The site on this acyl carrier protein from Eubacteriales poses a mixed chemical problem. Nonpolar helix side chains lie among glutamates and lysines, so a binder has to cover oily surface without stranding the charges around it. The binder here is a nanobody.

Target sequence (possibly one domain of the protein): MALLQLTCNIYGIRMNTVDERLKTIILSTMRIGIDLEDIEEETDLINDLLFDSIQVLRLISRIEEEFAITIENEDSLVELVQNYGLLKGFIEKTVTGDSRC

Starting nanobody: QVQLQESGGGLVQAGGSLRLSCAVSGISLRSALMYWYRQAPGKQRELVAIIVTESNTQYADSAKGRFTISRDNTKNTVYLQMDNLKPEDTAVYYCNAYRGSKDYWGQGTQVTVSS

All structures and outcomes are computed predictions, and none has been tested experimentally. Numbering runs sequentially along each chain rather than following an antibody scheme. Edits are always to the binder, and each variant is built on and compared with the best design so far.

## Variant 1

The edits are L33->F in CDR1, and I50->L and V52->I in CDR2. L33 rests against target L86, G89 and F90, V52 against target L80, and I50 has no stable partner. Following these edits, the complex shows improved predicted binding, and this becomes the best design so far.

F33 keeps the leucine's partners and adds target K93, I52 grazes target L80 and L86, and L50 stays clear. The pose shifts: binder R30 and S31 gain hydrogen bonds around target E41, E42 and N83, while binder Y35 and Y37 loosen their hold on K93. The larger ring may cover the nonpolar patch better, but no edit can be credited alone.

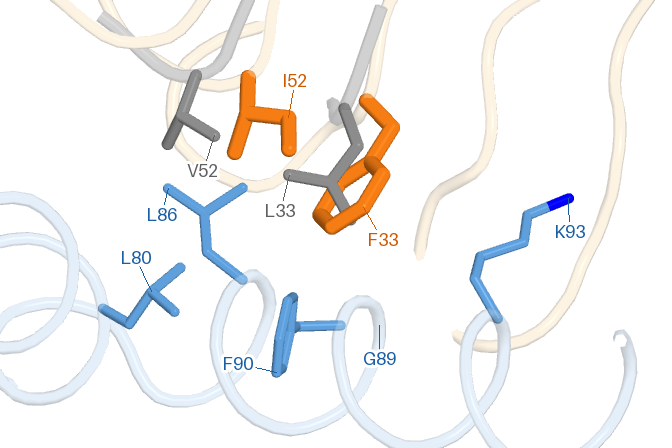
L33->F and V52->I beside target L80, L86, G89, F90 and K93, with old side chains gray, new ones orange and target residues blue. The close-ups each come from a single predicted structure, whose polar contacts are dashed; the text follows the consensus of the predictions, so the two can differ.

## Variant 2

Y35->Q replaces a CDR1 tyrosine that only brushes target K93. With this edit, the binder is predicted to bind much less readily.

Q35 also brushes K93. Binder D103 gains a salt bridge to that lysine, and binder S31 loses its bond to the target E41 backbone. These small changes hardly explain so large a drop.

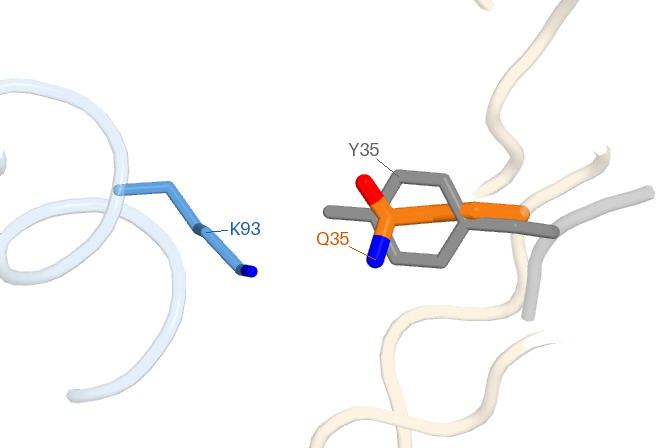
Y35->Q beside target K93.

## Variant 3

S31->Y comes with S55->G. S31 hydrogen bonds to target E42, N83 and the E41 backbone, and S55 in CDR2 to target E79. Our model suggests that the pair greatly hinders recognition.

No reliable pose emerges. Tyrosine may be too large for the serine's niche, and glycine has no hydroxyl to offer E79; either could be responsible.

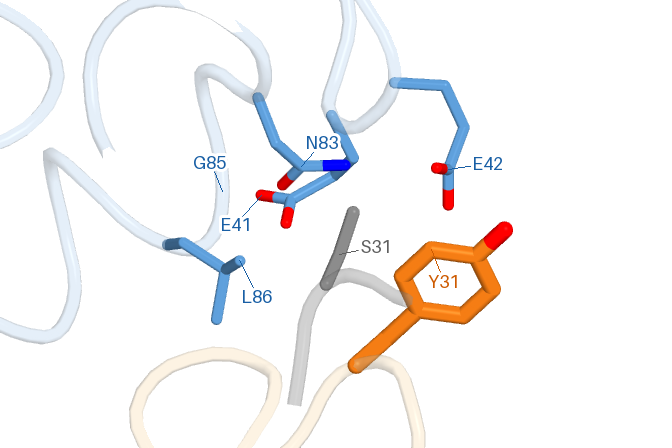
S31->Y with target E41, E42, N83, G85 and L86.

## Variant 4

This variant combines S31->N, Y35->M and I52->V. S31 bonds to target E41, E42 and N83, while Y35 lightly touches target K93, and I52 target L80 and L86. Following these edits, predicted binding is severely impaired.

The binder's placement is uncertain. Asparagine may not reproduce the serine's short reach, but the lost ring at 35 and the smaller residue at 52 could also matter.

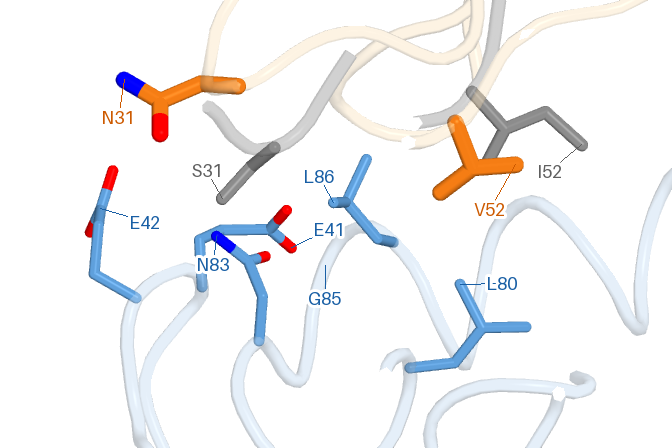
S31->N and I52->V with target E41, E42, L80, N83 and L86.

## Variant 5

Y98->W and R99->K both lie in CDR3. Y98 hydrogen bonds to target E92 and lies against it and K93; R99 leans on target E41 and forms a salt bridge with E42. The edited binder is expected to bind far less readily.

No convincing complex is found. Although the swaps look conservative, tryptophan lacks the phenolic hydroxyl and lysine the forked guanidinium, so either may disturb bonding to the glutamates.

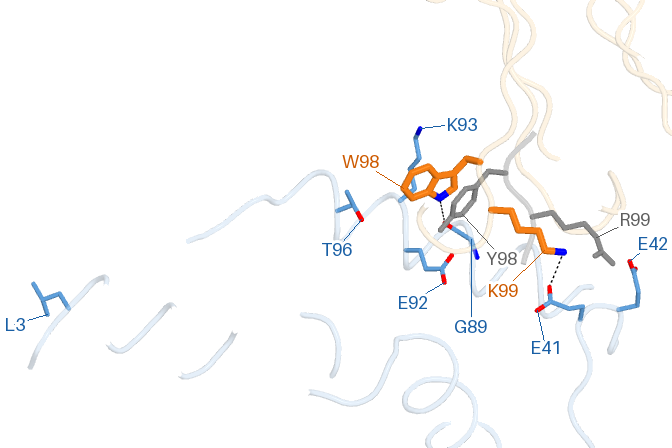
Y98->W and R99->K near target E41, E42, G89, E92 and K93.

## Variant 6

Y35->V puts a small branched residue in place of the tyrosine at the edge of target K93. Our model suggests that this strongly hinders recognition.

V35 makes no lasting target contact, and the salt bridge from binder D103 to K93 again appears without rescuing the design. Since polar and nonpolar replacements both fare badly, the ring may support the binder's own neighbouring residues.

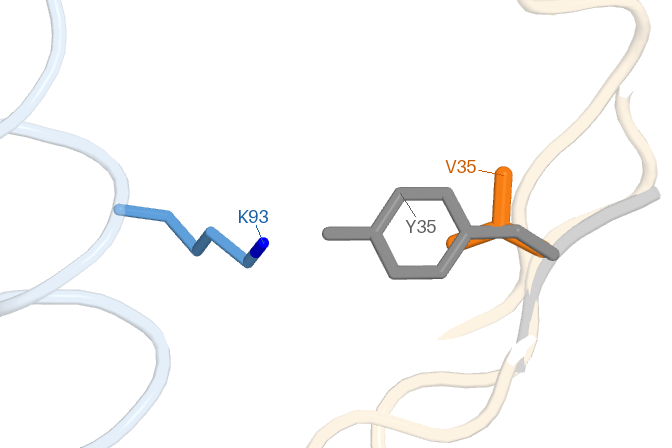
Y35->V beside target K93.

## Variant 7

S31->L, N56->G and S101->V touch all three CDRs. S31 bonds to target E41, E42 and N83, N56 skims target S76, and binder S101 bonds to target E92. Following these edits, modelled binding falls sharply.

The pose is unresolved. Replacing both serines with hydrocarbon side chains plausibly leaves target carboxylates without donors, though the individual effects cannot be separated.

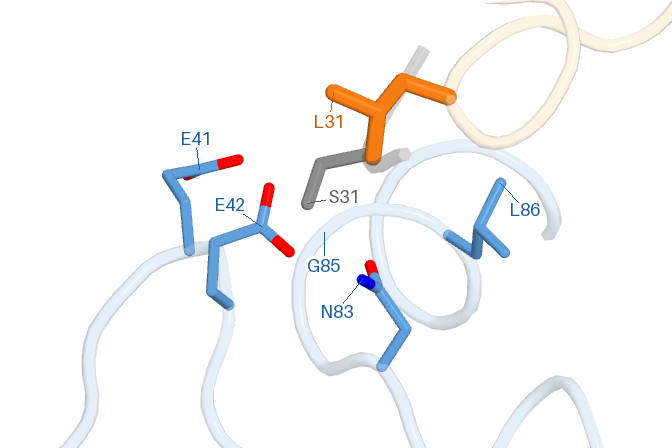
S31->L with target E41, E42, N83, G85 and L86.

## Variant 8

T53->H changes a CDR2 threonine that both hydrogen bonds to and nestles against target E79. The binder is now predicted to bind much less readily.

It finds no dependable position. Histidine can donate a hydrogen bond too, so the likely difficulty is geometry: its ring is bulkier and holds the donor farther from the backbone.

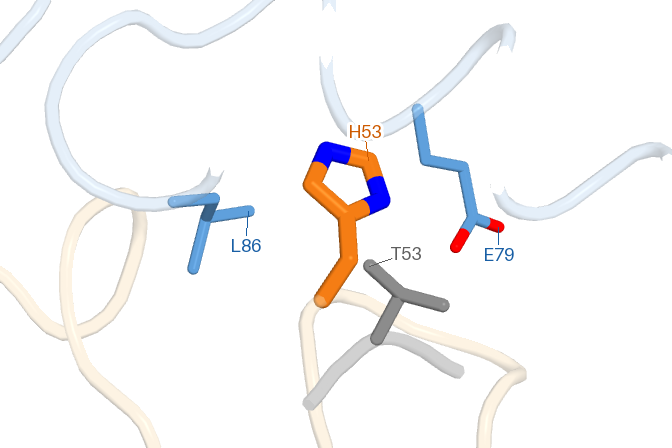
T53->H near target E79 and L86.

## Variant 9

R30->K is paired with S31->D. R30 bonds through its backbone to target N83, and S31 to target E41, E42 and N83. Our model suggests that recognition suffers greatly.

There is no trustworthy pose to inspect. Lysine could keep a backbone bond, so suspicion falls on the aspartate, which would bring negative charge up to the glutamates, but this pairing does not isolate it.

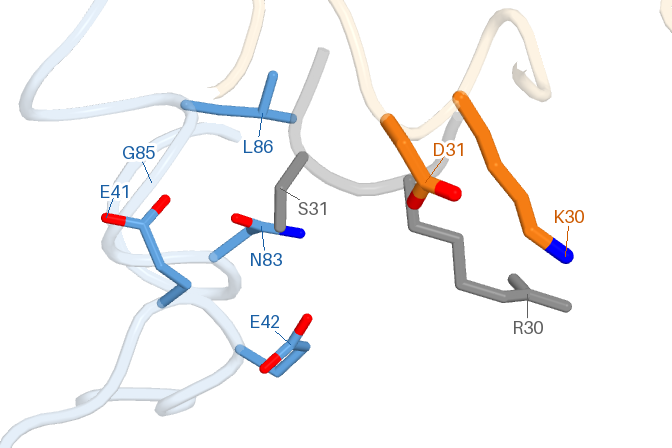
R30->K and S31->D near target E41, E42 and N83.

## Variant 10

R99->H and G100->W alter adjacent CDR3 positions. R99 contacts target E41 and pairs with E42, while G100 scarcely reaches target E41 and K88. Following these edits, predicted binding improves greatly, and this becomes the best design so far.

H99 gives up the salt bridge but hydrogen bonds to and rests on E41. W100 lies against target E41, Y84, G85 and K88. Binder S101 gains a bond to K88, and binder S31 trades its bonds to E42 and the E41 backbone for one to the E41 side chain. The indole probably covers surface that glycine left bare, although histidine may share the credit.

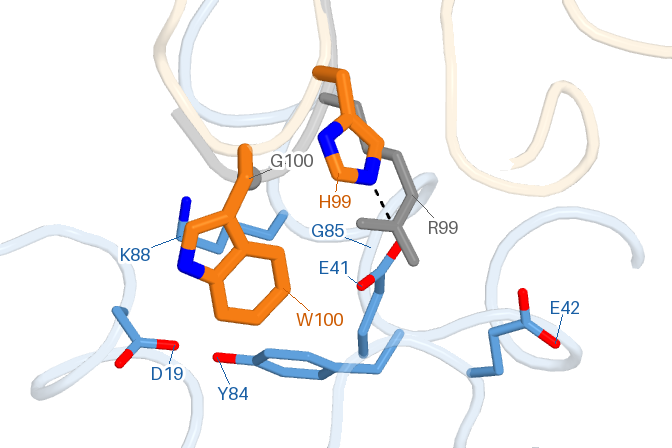
R99->H and G100->W with target E41, E42, Y84, G85 and K88.

## Variant 11

S28->T and R30->S sit in CDR1, where S28 hydrogen bonds to target E42 and the R30 backbone to target N83. The binder is predicted to bind about as before, and the edits are not kept.

T28 bonds to target E41 and touches E42, and S30 bonds to E42. Binder S31 loses its bond to E41, and H99 its packing there. The new polar contacts seem simply to offset the old.

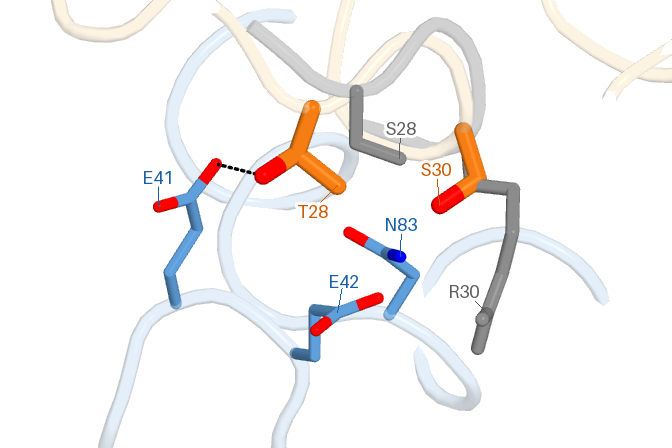
S28->T and R30->S with target E41, E42 and N83.

## Variant 12

S101->G and D103->S lie late in CDR3. Binder S101 hydrogen bonds to target K88 and E92, and D103 is only marginally in contact with target K93. Our model suggests that these edits seriously hinder recognition.

The binder adopts a different pose, with the G101 backbone bonded to target T24 and S103 lacking a steady partner. Losing the hydroxyl at 101 may release the loop, though the lost charge at 103 could contribute.

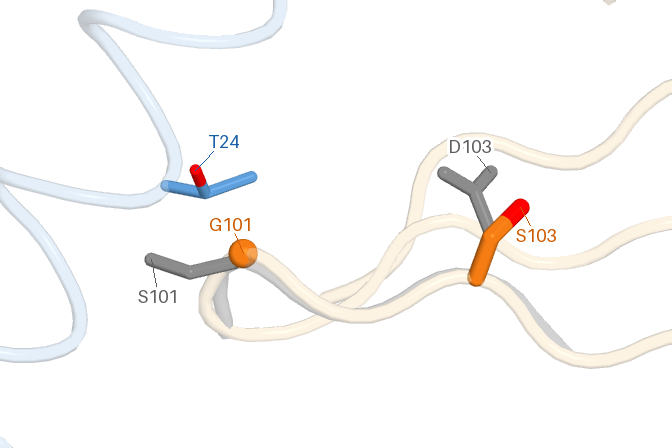
S101->G and D103->S with target T24, the old binder laid onto the new pose.

## Variant 13

S28->Y and S31->H introduce rings into CDR1. S28 bonds to target E42; S31 bonds to target E41 and N83 and sits close against E41. Following these edits, computed binding is much weaker.

No pose is well supported. Both rings can hydrogen bond, but they may crowd a loop that approaches the target closely.

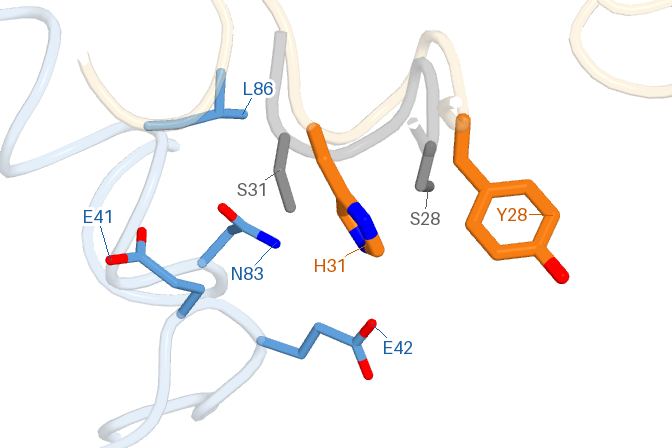
S28->Y and S31->H with target E41, E42, N83 and L86.

## Variant 14

The edits are T53->H, N56->A and W100->Q. T53 bonds to target E79, N56 grazes target S76 and E79, and W100 covers target E41, Y84, G85 and K88. This binder is expected to bind far less readily.

Its position is poorly defined. T53->H was already damaging alone in an earlier design, so the result cannot tell us what losing the tryptophan or asparagine costs.

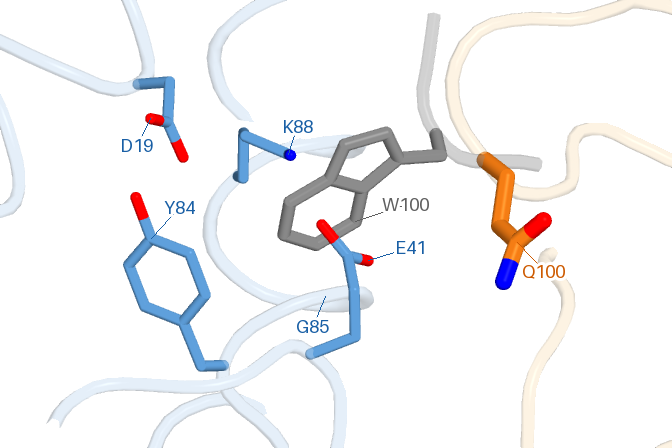
W100->Q with target D19, E41, Y84, G85 and K88.

## Variant 15

A32->L enlarges a CDR1 alanine that just reaches target L86. Our model suggests that this greatly hinders recognition.

No credible pose results. A leucine next to a leucine is chemically reasonable, so the likely obstacle is lack of room, either at the interface or within the loop.

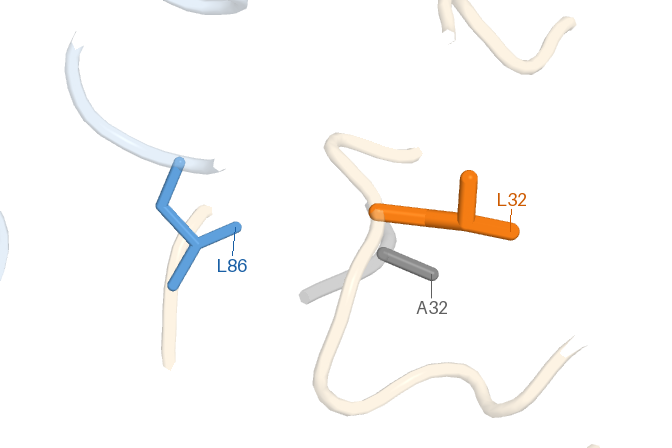
A32->L beside target L86.

## Variant 16

S31->H now appears alone, replacing the serine that bonds to target E41 and N83. Following this edit, predicted binding is heavily impaired.

Again the complex cannot be placed with confidence. This edit would suffice to account for variant 13, and it suggests that position 31 needs a compact hydroxyl, consistent with every other replacement there.

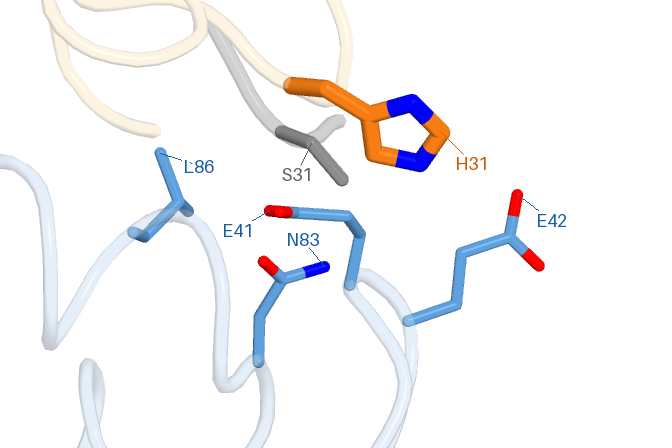
S31->H with target E41, E42, N83 and L86.

## Variant 17

S31->V, F33->L and I52->Y come together. S31 bonds to target E41 and N83, F33 spans target L86, G89, F90 and K93, and I52 rests on L86. The binder is predicted to bind much less readily.

The prediction settles on no clear pose. Valine removes a hydroxyl, leucine shrinks the nonpolar cover and tyrosine may overfill the space by L86; the blame cannot be divided.

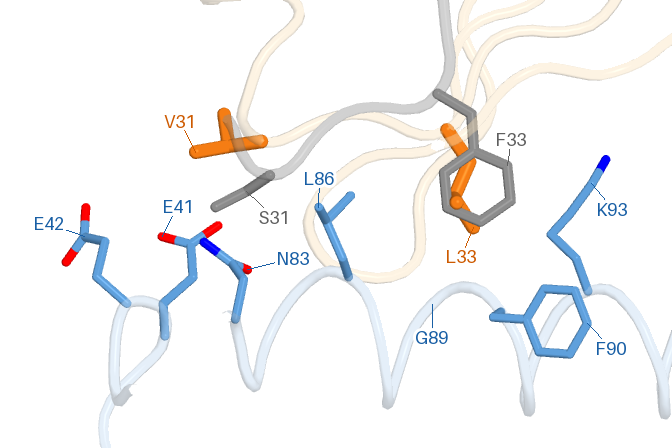
S31->V and F33->L with target E41, N83, L86, G89, F90 and K93.

## Variant 18

N56->R lengthens a CDR2 residue that makes only glancing contact with target S76 and E79. Our model suggests that this enhances recognition, and it becomes the best design so far.

R56 lies along target L80 and F90 and hydrogen bonds to the backbones of target S76 and C101. The target's C-terminal tail also meets other binder residues: F33 touches C101, and Y35 and Y37 bond to target R100. Arginine probably suits this spot because its long stem covers nonpolar surface while its tip reaches backbone carbonyls.

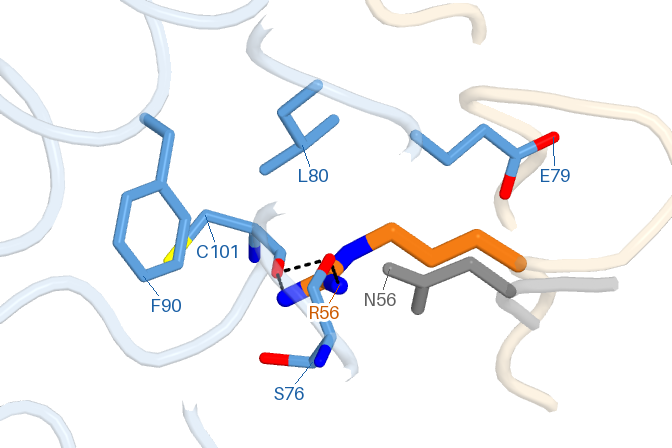
N56->R with target S76, E79, L80, F90 and C101.

## Variant 19

Y98->D replaces the CDR3 tyrosine that bonds to target E92 and leans on target K93. Following this edit, modelled binding deteriorates sharply.

No firm pose remains. Aspartate might have paired with K93, but it removes the ring and puts a like charge near E92, which probably outweighs any such attraction.

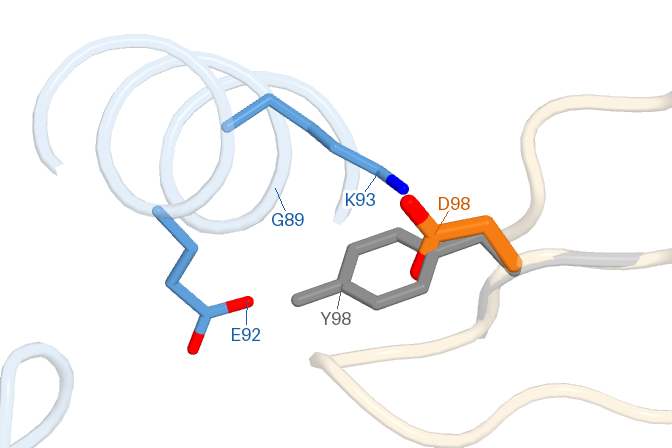
Y98->D with target G89, E92 and K93, the variant laid onto the earlier design's pose.

## The resulting design

Variant 18 is the best overall, carrying L33->F, I50->L, V52->I, N56->R, R99->H and G100->W. It has a confidently modelled interface and is predicted to bind far better than the start.

Final sequence: QVQLQESGGGLVQAGGSLRLSCAVSGISLRSAFMYWYRQAPGKQRELVALIITESRTQYADSAKGRFTISRDNTKNTVYLQMDNLKPEDTAVYYCNAYHWSKDYWGQGTQVTVSS

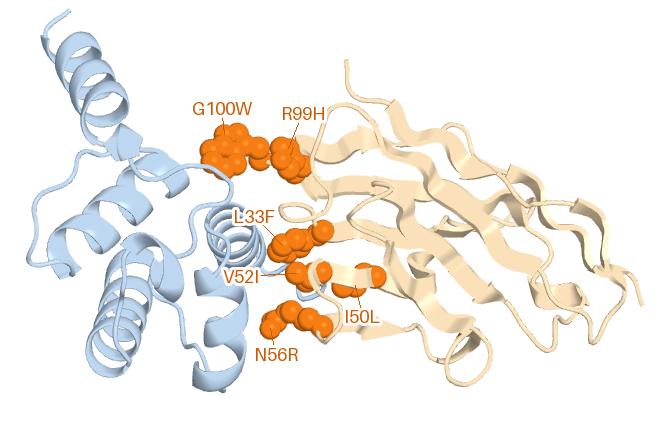
The whole final complex, with the target pale blue, the binder pale orange and side chains that differ from the start as orange spheres.

## What this target wants

The predictions favor nonpolar cover in the middle of the site: binder F33 over target L86, G89 and F90, with I52 beside it on L86. They also favor large side chains at two positions that once barely reached the target. Binder W100 spreads over target Y84, G85 and K88, and R56 crosses target L80 and F90 to backbone acceptors. Only the arginine's benefit is isolated.

At the glutamates, the predictions favor well-placed, mostly neutral donors: binder S31 and H99 at target E41, T53 and S55 at E79, and Y98 and S101 at E92. Binder Y35 is worth keeping even where its contact looks slight, while positions 28 and 30 tolerate at least a joint change to small hydroxyl residues.

The predictions argue against added bulk at binder positions 31, 32 and 53, removing the ring at 35, and an acid at 98. Stripping hydroxyls from the other donors also looks risky, although those edits were tested only in combination.